Mutational analysis of a minibinder against an Rrf2 family regulator

The target was an Rrf2 family transcriptional regulator from Coriobacteriia.

Target sequence: MRISTKGLYAVRLMIYLTTKGQAEPVSLKEISETQCISKKYLEQITPSLTGAKLLKSTRGASGGYKLARPADKISIYDILDATEGSLSPVGALDDGDLEWTPASPFLEGSMWRGLDSLIREYLSGITLQKIVDDESPVAADSYAI

Starting binder sequence: SNFSGFSDDEADEILDWFFADYSDFYNAHKKENGPYDITVRFFERIESDLRKELKEFLKKLSN

Structure prediction before any mutation:
């Protein structure tokens, strides 16, 4: 599976919402300005995530977006499955979205399935909560020293 | 050694294509928050880990 620009920005959006907690919806303006994603592009991404029940939208002046599930129950695979449709490299080639790749002369469908399985297993094991816990500045571990 | 998968250079070319959108993403966002951008750090780790696993897979392919 190849992660597209849409998938990368979908994960960026969802990580940001994870860092903000669940007290209040986060406005599209705030997401756009803090994450450097155009509002127009966010509007192309968010329907896929709401349709998959990963994101919840709220209308009105105080409206915005929240995670639809706890951050420890949303994997990176869940997000990419919602935004990419097919995560298989073979599926992408079969759809004709790729005319040519450096791998096209050298790979067959069974090789692509092997790549897809490795990626799928890896991404399914990573939740939004784990990313925020692992990649945020470390809480003062030196405090215990 | 009678079977060979892709060479290091061939595997790197495939992986460069596979992660091509990551480079554009990094370039767009490293300037904004530097090394502490959570998403950039995450995808740098993902690319590093997957390159190691996928490269091993590509180099050991046999039909």
């Amino acid at each position: 599976m190849r992660i597209s620009t849409k998938g990368l920005y979908a994960v960026r959006l969802m990580i940001y919402l994870t860092t903000k907690g669940q007290a209040e919806p986060v406005s599209l303006k705030e997401i756009s300005e803090t994450q450097c994603i155009s509002k127009k592009y966010l509007e192309q991404i968010t329907p896929s995530l709401t349709g998959a029940k990963l994101l919840k939208s709220t209308r009105g002046a105080s409206g915005g977006y929240k995670l639809a599930r706890p951050a420890d129950k949303i994997s990176i695979y869940d997000i990419l499955d919602a935004t990419e449709g097919s995560l298989s490299p073979v599926g992408a080639l079969d759809d004709g979205d790729l005319e040519w790749t450096p791998a096209s002369p050298f790979l067959e469908g069974s090789m692509w399935r092997g790549l897809d399985s490795l990626i799928r297993e890896y991404l399914s094991g990573i939740t939004l909560q784990k990313i925020v816990d692992d990649e945020s500045p470390v809480a003062a571990d030196s405090y215990a020293i | 050694s009678n079977f060979s998968g892709f060479s290091d250079d061939e595997a790197d070319e495939i992986l460069d294509w596979f992660f091509a959108d990551y480079s554009d993403f990094y370039n767009a966002h490293k300037k904004e928050n530097g090394p502490y951008d959570i998403t950039v750090r995450f995808f740098e780790r993902i690319e590093s880990d997957l390159r190691k696993e996928l490269k091993e897979f590509l180099k050991k392919l046999s039909n």

Every structure and binding outcome described here came from computation rather than experiment.

1. Mutant D21N/F42L altered both helices of the starting binder. Asp21, in helix 1, had formed a salt bridge with target Arg2 and hydrogen bonds with Thr5; Phe42, in helix 2, had touched target Val11, Ile76, Ile126 and Ile131. The prediction for D21N/F42L was flat binding, so the start remained the current lead. Asn21 hydrogen-bonded to the backbone of target Ile3, and Leu42 retained Ile76 and Ile131, apparently an adequate replacement.

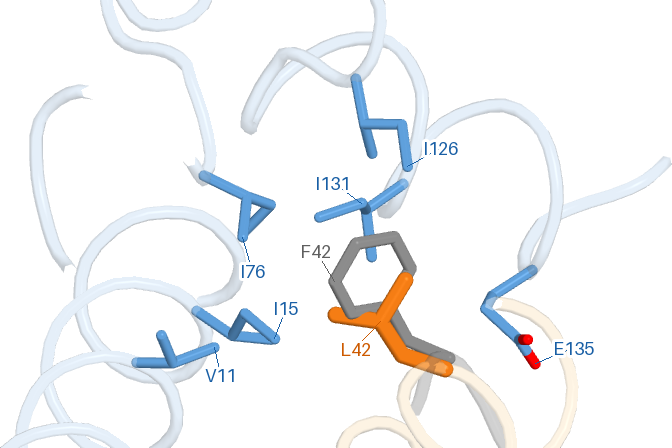
F42L, with the old side chain gray, the new one orange, and target residues including Val11, Ile76 and Ile131 blue. In every panel, a dashed line is a polar contact in that particular model; some don't hold up in repeat predictions, and the text doesn't count them.

2. Mutant I46L/F57Y changed helix 2, where Ile46 had rested on target Tyr122 and Phe57 on target Gly114, Leu115 and Leu118. With I46L/F57Y, the modelled association seemed to hold, and neither mutation was kept. Leu46 also reached target Leu123, while Tyr57 added a hydrogen bond to the backbone of target Met111. Both probably preserved the existing hydrophobic fit.

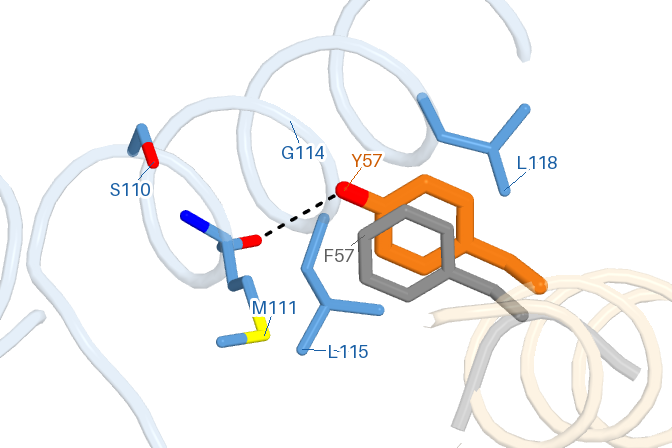
F57Y beside target Met111, Gly114, Leu115 and Leu118.

3. Mutant E13L/F57S replaced Glu13, which had touched target Pro102, and the Phe57 ring lying against target Gly114, Leu115 and Leu118. What E13L/F57S produced was weaker predicted binding, and it was set aside. Leu13 still met Pro102, but Ser57 only grazed the two leucines, suggesting that a small polar side chain covered this surface poorly.

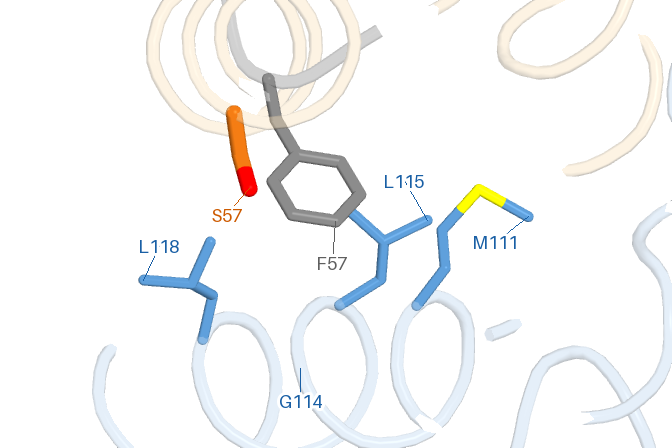
F57S beside target Met111, Gly114, Leu115 and Leu118.

4. Mutant N33F replaced a helix 1 asparagine that had only brushed target Arg12. Once N33F was introduced, the computed interaction strengthened, and this mutant became the current lead. Phe33 lay against Arg12, which binder His29 released, and binder Phe18 gained a backbone hydrogen bond with target Ile3. An aromatic ring offers a broad face to an arginine side chain, which may explain the gain.

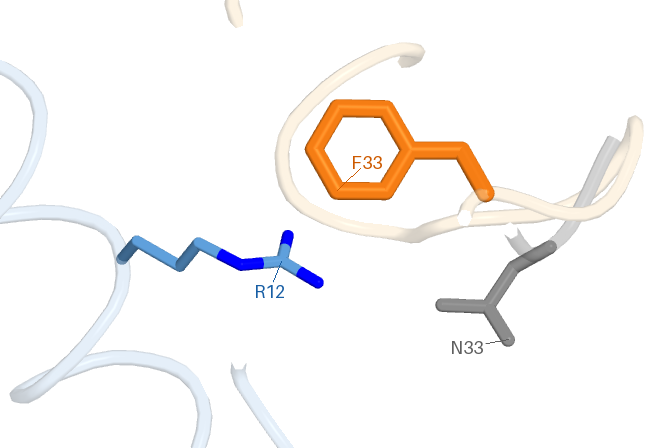
N33F beside target Arg12.

5. Mutant Y22I removed a helix 1 ring that had contacted target Leu8. As a result of Y22I, predicted affinity was neither gained nor lost, and Tyr22 stayed. Ile22 touched target Ile3 instead, while binder Phe18 lost its backbone bond to Ile3 but reached target Pro89. These changes may have cancelled.

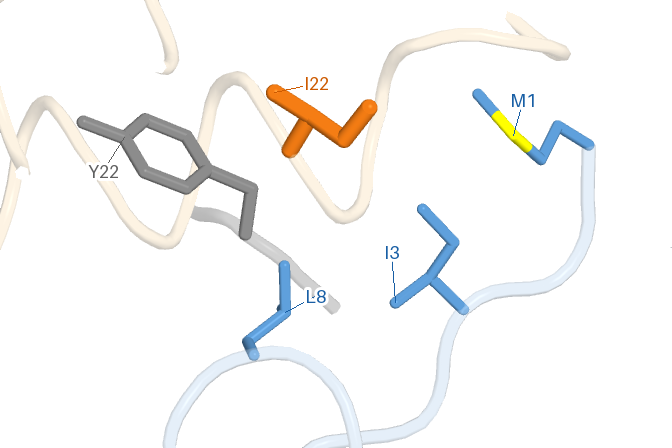
Y22I beside target Met1, Ile3 and Leu8.

6. Mutant F19H/R41Q changed Phe19, in helix 1 against target Ile3, and Arg41, in helix 2 and salt-bridged to target Glu135. The prediction for F19H/R41Q was that binding fell sharply, and the current lead stood. The binder could not be placed reliably, so its new contacts were unknown. Loss of a hydrophobic contact, a charge pair or both could have been responsible.

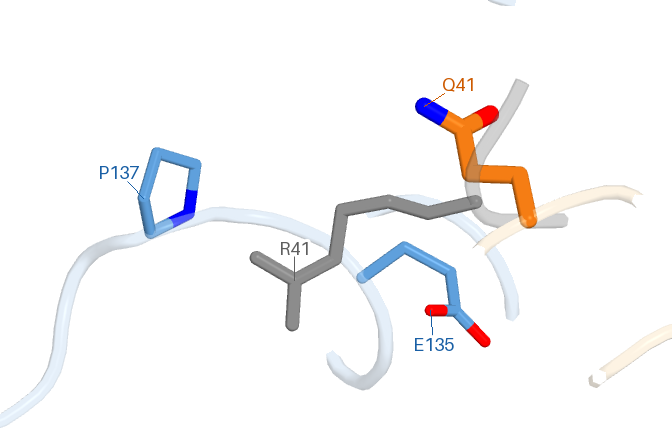
R41Q, laid onto the earlier design's pose, beside target Glu135 and Pro137.

7. Mutant Y26V/E53I replaced Tyr26, which had no stable target contact from helix 1, and Glu53, which had touched target Leu118 from helix 2. With Y26V/E53I, the modelled association seemed to improve greatly, and both mutations joined N33F in the current lead. Ile53 spanned target Leu118 and Tyr122, whereas Val26 still lacked a steady partner. Exchanging a charge for a hydrocarbon on this nonpolar surface plausibly helped, although neither mutation was tested alone.

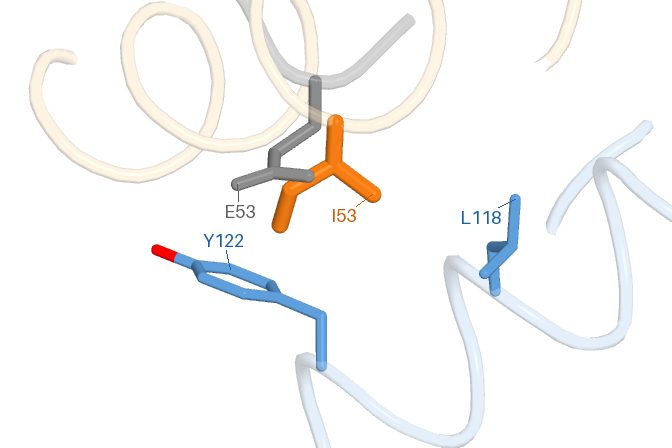
E53I beside target Leu118 and Tyr122.

8. Mutant H29N/R45M changed His29, which had touched target Leu8 and hydrogen-bonded to Arg12, and helix 2 residue Arg45, salt-bridged to target Glu135. What H29N/R45M produced was essentially unaltered predicted binding, and it was not adopted. Asn29 kept the hydrogen bond, while Met45 merely skimmed target Tyr122. The Arg45 salt bridge therefore appeared dispensable in this setting.

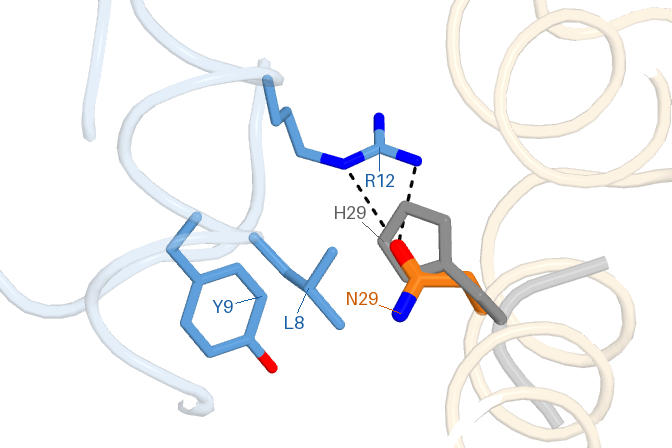
H29N beside target Leu8, Tyr9 and Arg12.

9. Mutant F42I/F57G replaced two helix 2 rings: Phe42 had contacted target Val11 and three isoleucines, and Phe57 target Met111, Gly114, Leu115 and Leu118. Once F42I/F57G was introduced, the computed interaction weakened greatly, and the pair was discarded. The binder shifted, Ile42 retained only target Ile131, and Gly57 made no lasting contact. Glycine removes packing surface and tends to destabilize helices, making it a likely contributor, though Ile42 may have shared the cost.

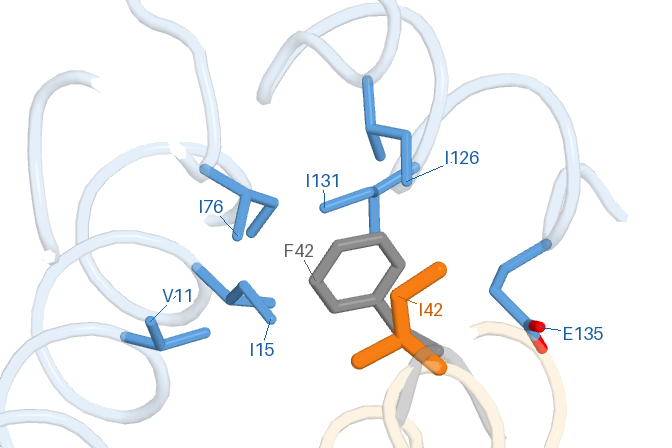
F42I beside target Val11, Ile76, Ile126 and Ile131.

10. Mutant F25N/F42L changed Phe25, in helix 1 against target Leu8, and Phe42, among target Val11, Ile76, Ile126 and Ile131. As a result of F25N/F42L, predicted affinity was gained, and both mutations entered the current lead. Asn25 hydrogen-bonded to the backbone of target Ile3, Leu42 kept Ile76 and Ile131, and binder His29, Glu32 and Phe33 engaged target Tyr9. Because F42L had brought no gain alongside D21N, the rearranged helix 1 contacts seemed the likelier explanation, but the backgrounds differed.

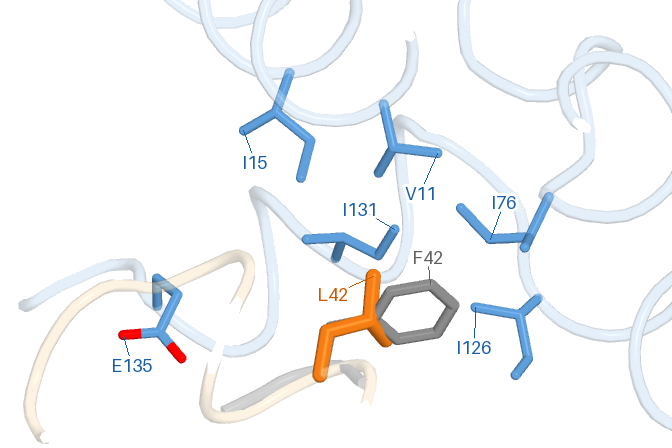
F42L beside target Val11, Ile76, Ile126 and Ile131.

11. Mutant F18Y/L42I altered Phe18, which had contacted target Met1, Pro89, Trp112 and Ile119 from helix 1, and Leu42, against target Ile76 and Ile131. The prediction for F18Y/L42I was level binding, leaving the current lead in place. Tyr18 preserved its predecessor's contacts and added target Leu115, while Ile42 lost Ile76. Both sites apparently tolerated a similar side chain.

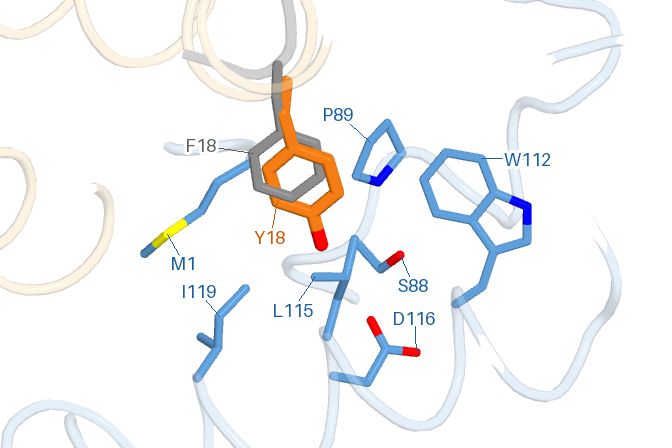
F18Y beside target Met1, Pro89, Trp112, Leu115 and Ile119.

12. Mutant F19R/F57L replaced Phe19, now against target Met1, and Phe57, against target Met111, Gly114, Leu115 and Leu118. With F19R/F57L, the modelled association seemed to deteriorate severely, and neither mutation was retained. Arg19 found no stable partner, and Leu57 reached only the two leucines. Each position had now lost its phenyl ring in more than one unfavorable pair, so either mutation could have mattered.

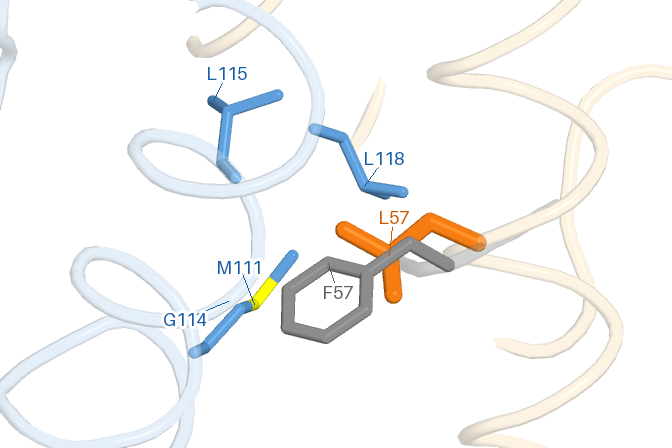
F57L beside target Met111, Gly114, Leu115 and Leu118.

13. Mutant I14A/F43W changed Ile14, in helix 1 against target loop residues Pro102 and Ala103, and Phe43, in helix 2 against target Ile3, Leu8, Val11 and Leu80. What I14A/F43W produced was much the same predicted binding, and the current lead stood. Ala14 met target Phe106 instead, and Trp43 added target Ile76, suggesting that there was room for a larger ring.

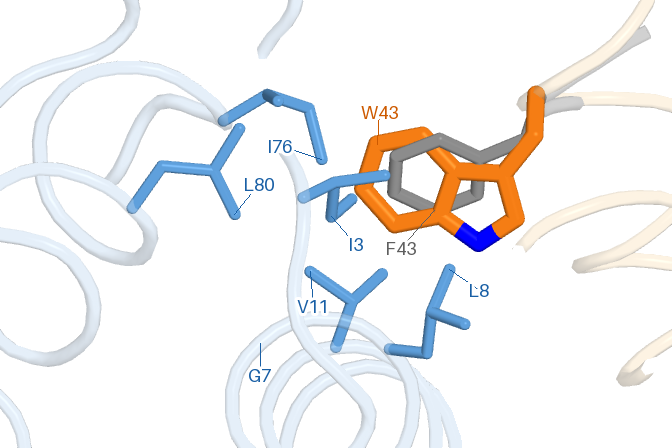
F43W beside target Ile3, Leu8, Val11, Ile76 and Leu80.

14. Mutant H29V/I38F replaced His29, against target Leu8 and Tyr9, and Ile38, early in helix 2 against target Ile15 and Glu135. Once H29V/I38F was introduced, the computed interaction persisted largely unaltered, and the pair was not kept. Val29 touched target Thr5 and Leu8, and Phe38 added target Ile131. However, binder Leu42 lost its packing and Arg41 its salt bridge, probably offsetting any benefit.

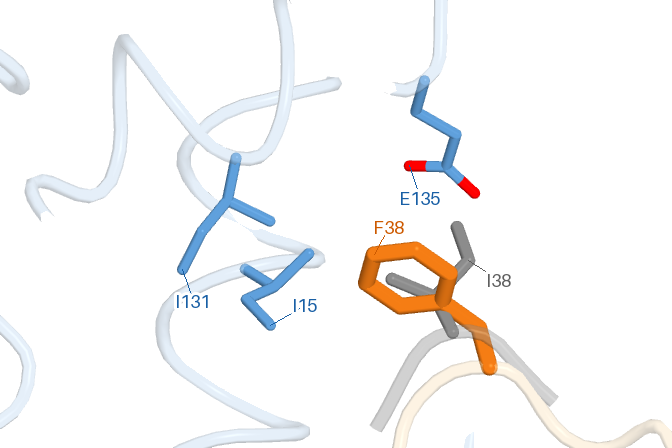
I38F beside target Ile15, Ile131 and Glu135.

15. Mutant Y22F removed the hydroxyl from Tyr22, which had rested on target Met1 and Ile3. As a result of Y22F, expected affinity neither rose nor fell appreciably, and tyrosine was retained. Phe22 made the same contacts, implying that the hydroxyl contributed little.

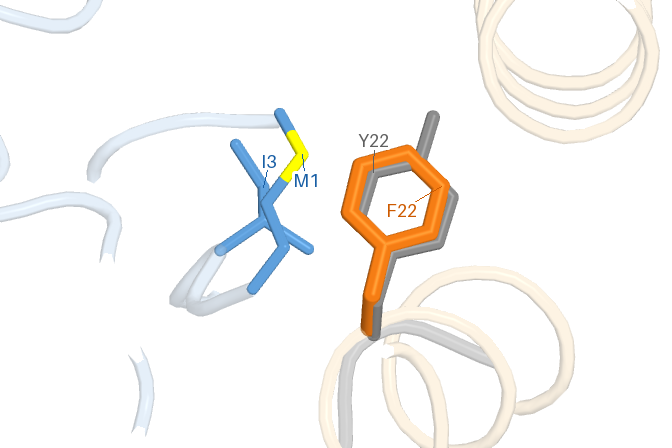
Y22F beside target Met1 and Ile3.

16. Mutant F43W/F57Y enlarged Phe43, against target Ile3, Leu8, Val11 and Leu80, and Phe57, against target Met111, Gly114, Leu115 and Leu118. With F43W/F57Y, the modelled association seemed to hold, and the current lead was unchanged. Trp43 again reached target Ile76, and Tyr57 hydrogen-bonded to the Met111 backbone. Binder Leu42 lost Ile76 and Ile38 lost target Ile15, so packing appeared mainly to be redistributed.

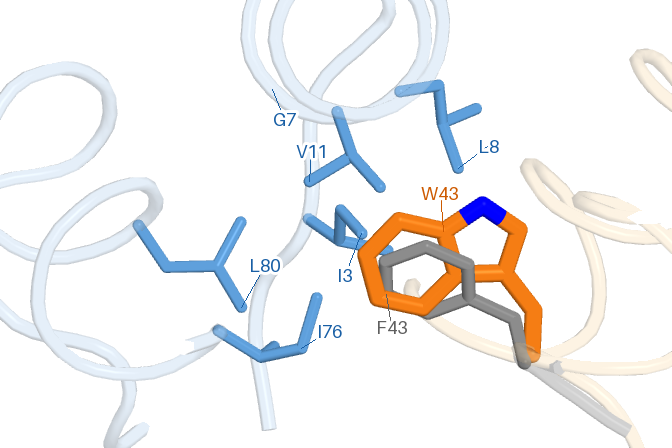
F43W beside target Ile3, Leu8, Val11, Ile76 and Leu80.

The best design overall was mutant 10, carrying F25N/Y26V/N33F/F42L/E53I. It was predicted to bind far better than the start, with a confidently modelled interface.

Final binder sequence: SNFSGFSDDEADEILDWFFADYSDNVNAHKKEFGPYDITVRLFERIESDLRKILKEFLKKLSN

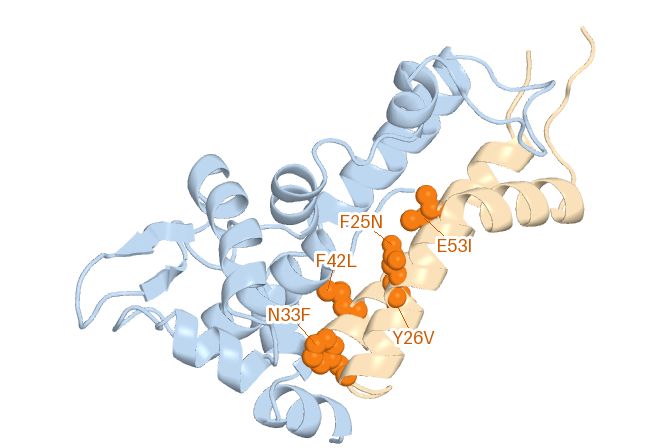
The final complex, with the target pale blue, the binder pale orange and side chains differing from the start as orange spheres.

For this target, the predictions favored broad hydrophobic coverage from helix 2. Binder Ile46, Leu50, Ile53, Leu54 and Phe57 lined the target helix running from Met111 to Leu123, with phenylalanine or tyrosine preferred at position 57. An aromatic residue at binder position 43 and a medium or large hydrophobic one at 42 suited the patch around target Val11, Ile76 and Ile131.

On helix 1, the predictions favored aromatic residues at positions 18 and 19 near target Met1, and phenylalanine at 33 against target Tyr9 and Arg12; N33F was the only improvement isolated by a single mutation. Binder Asn25 supplied a hydrogen bond to the target backbone, while binder Asp37 and Arg41 paired with target Arg12 and Glu135, respectively. Binder positions 14, 22, 29, 38 and 45 tolerated the replacements tried. The changes to avoid were a nonaromatic residue at 57, a polar or charged one at 19 and possibly glutamine at 41, although each of these warnings rested on double mutants.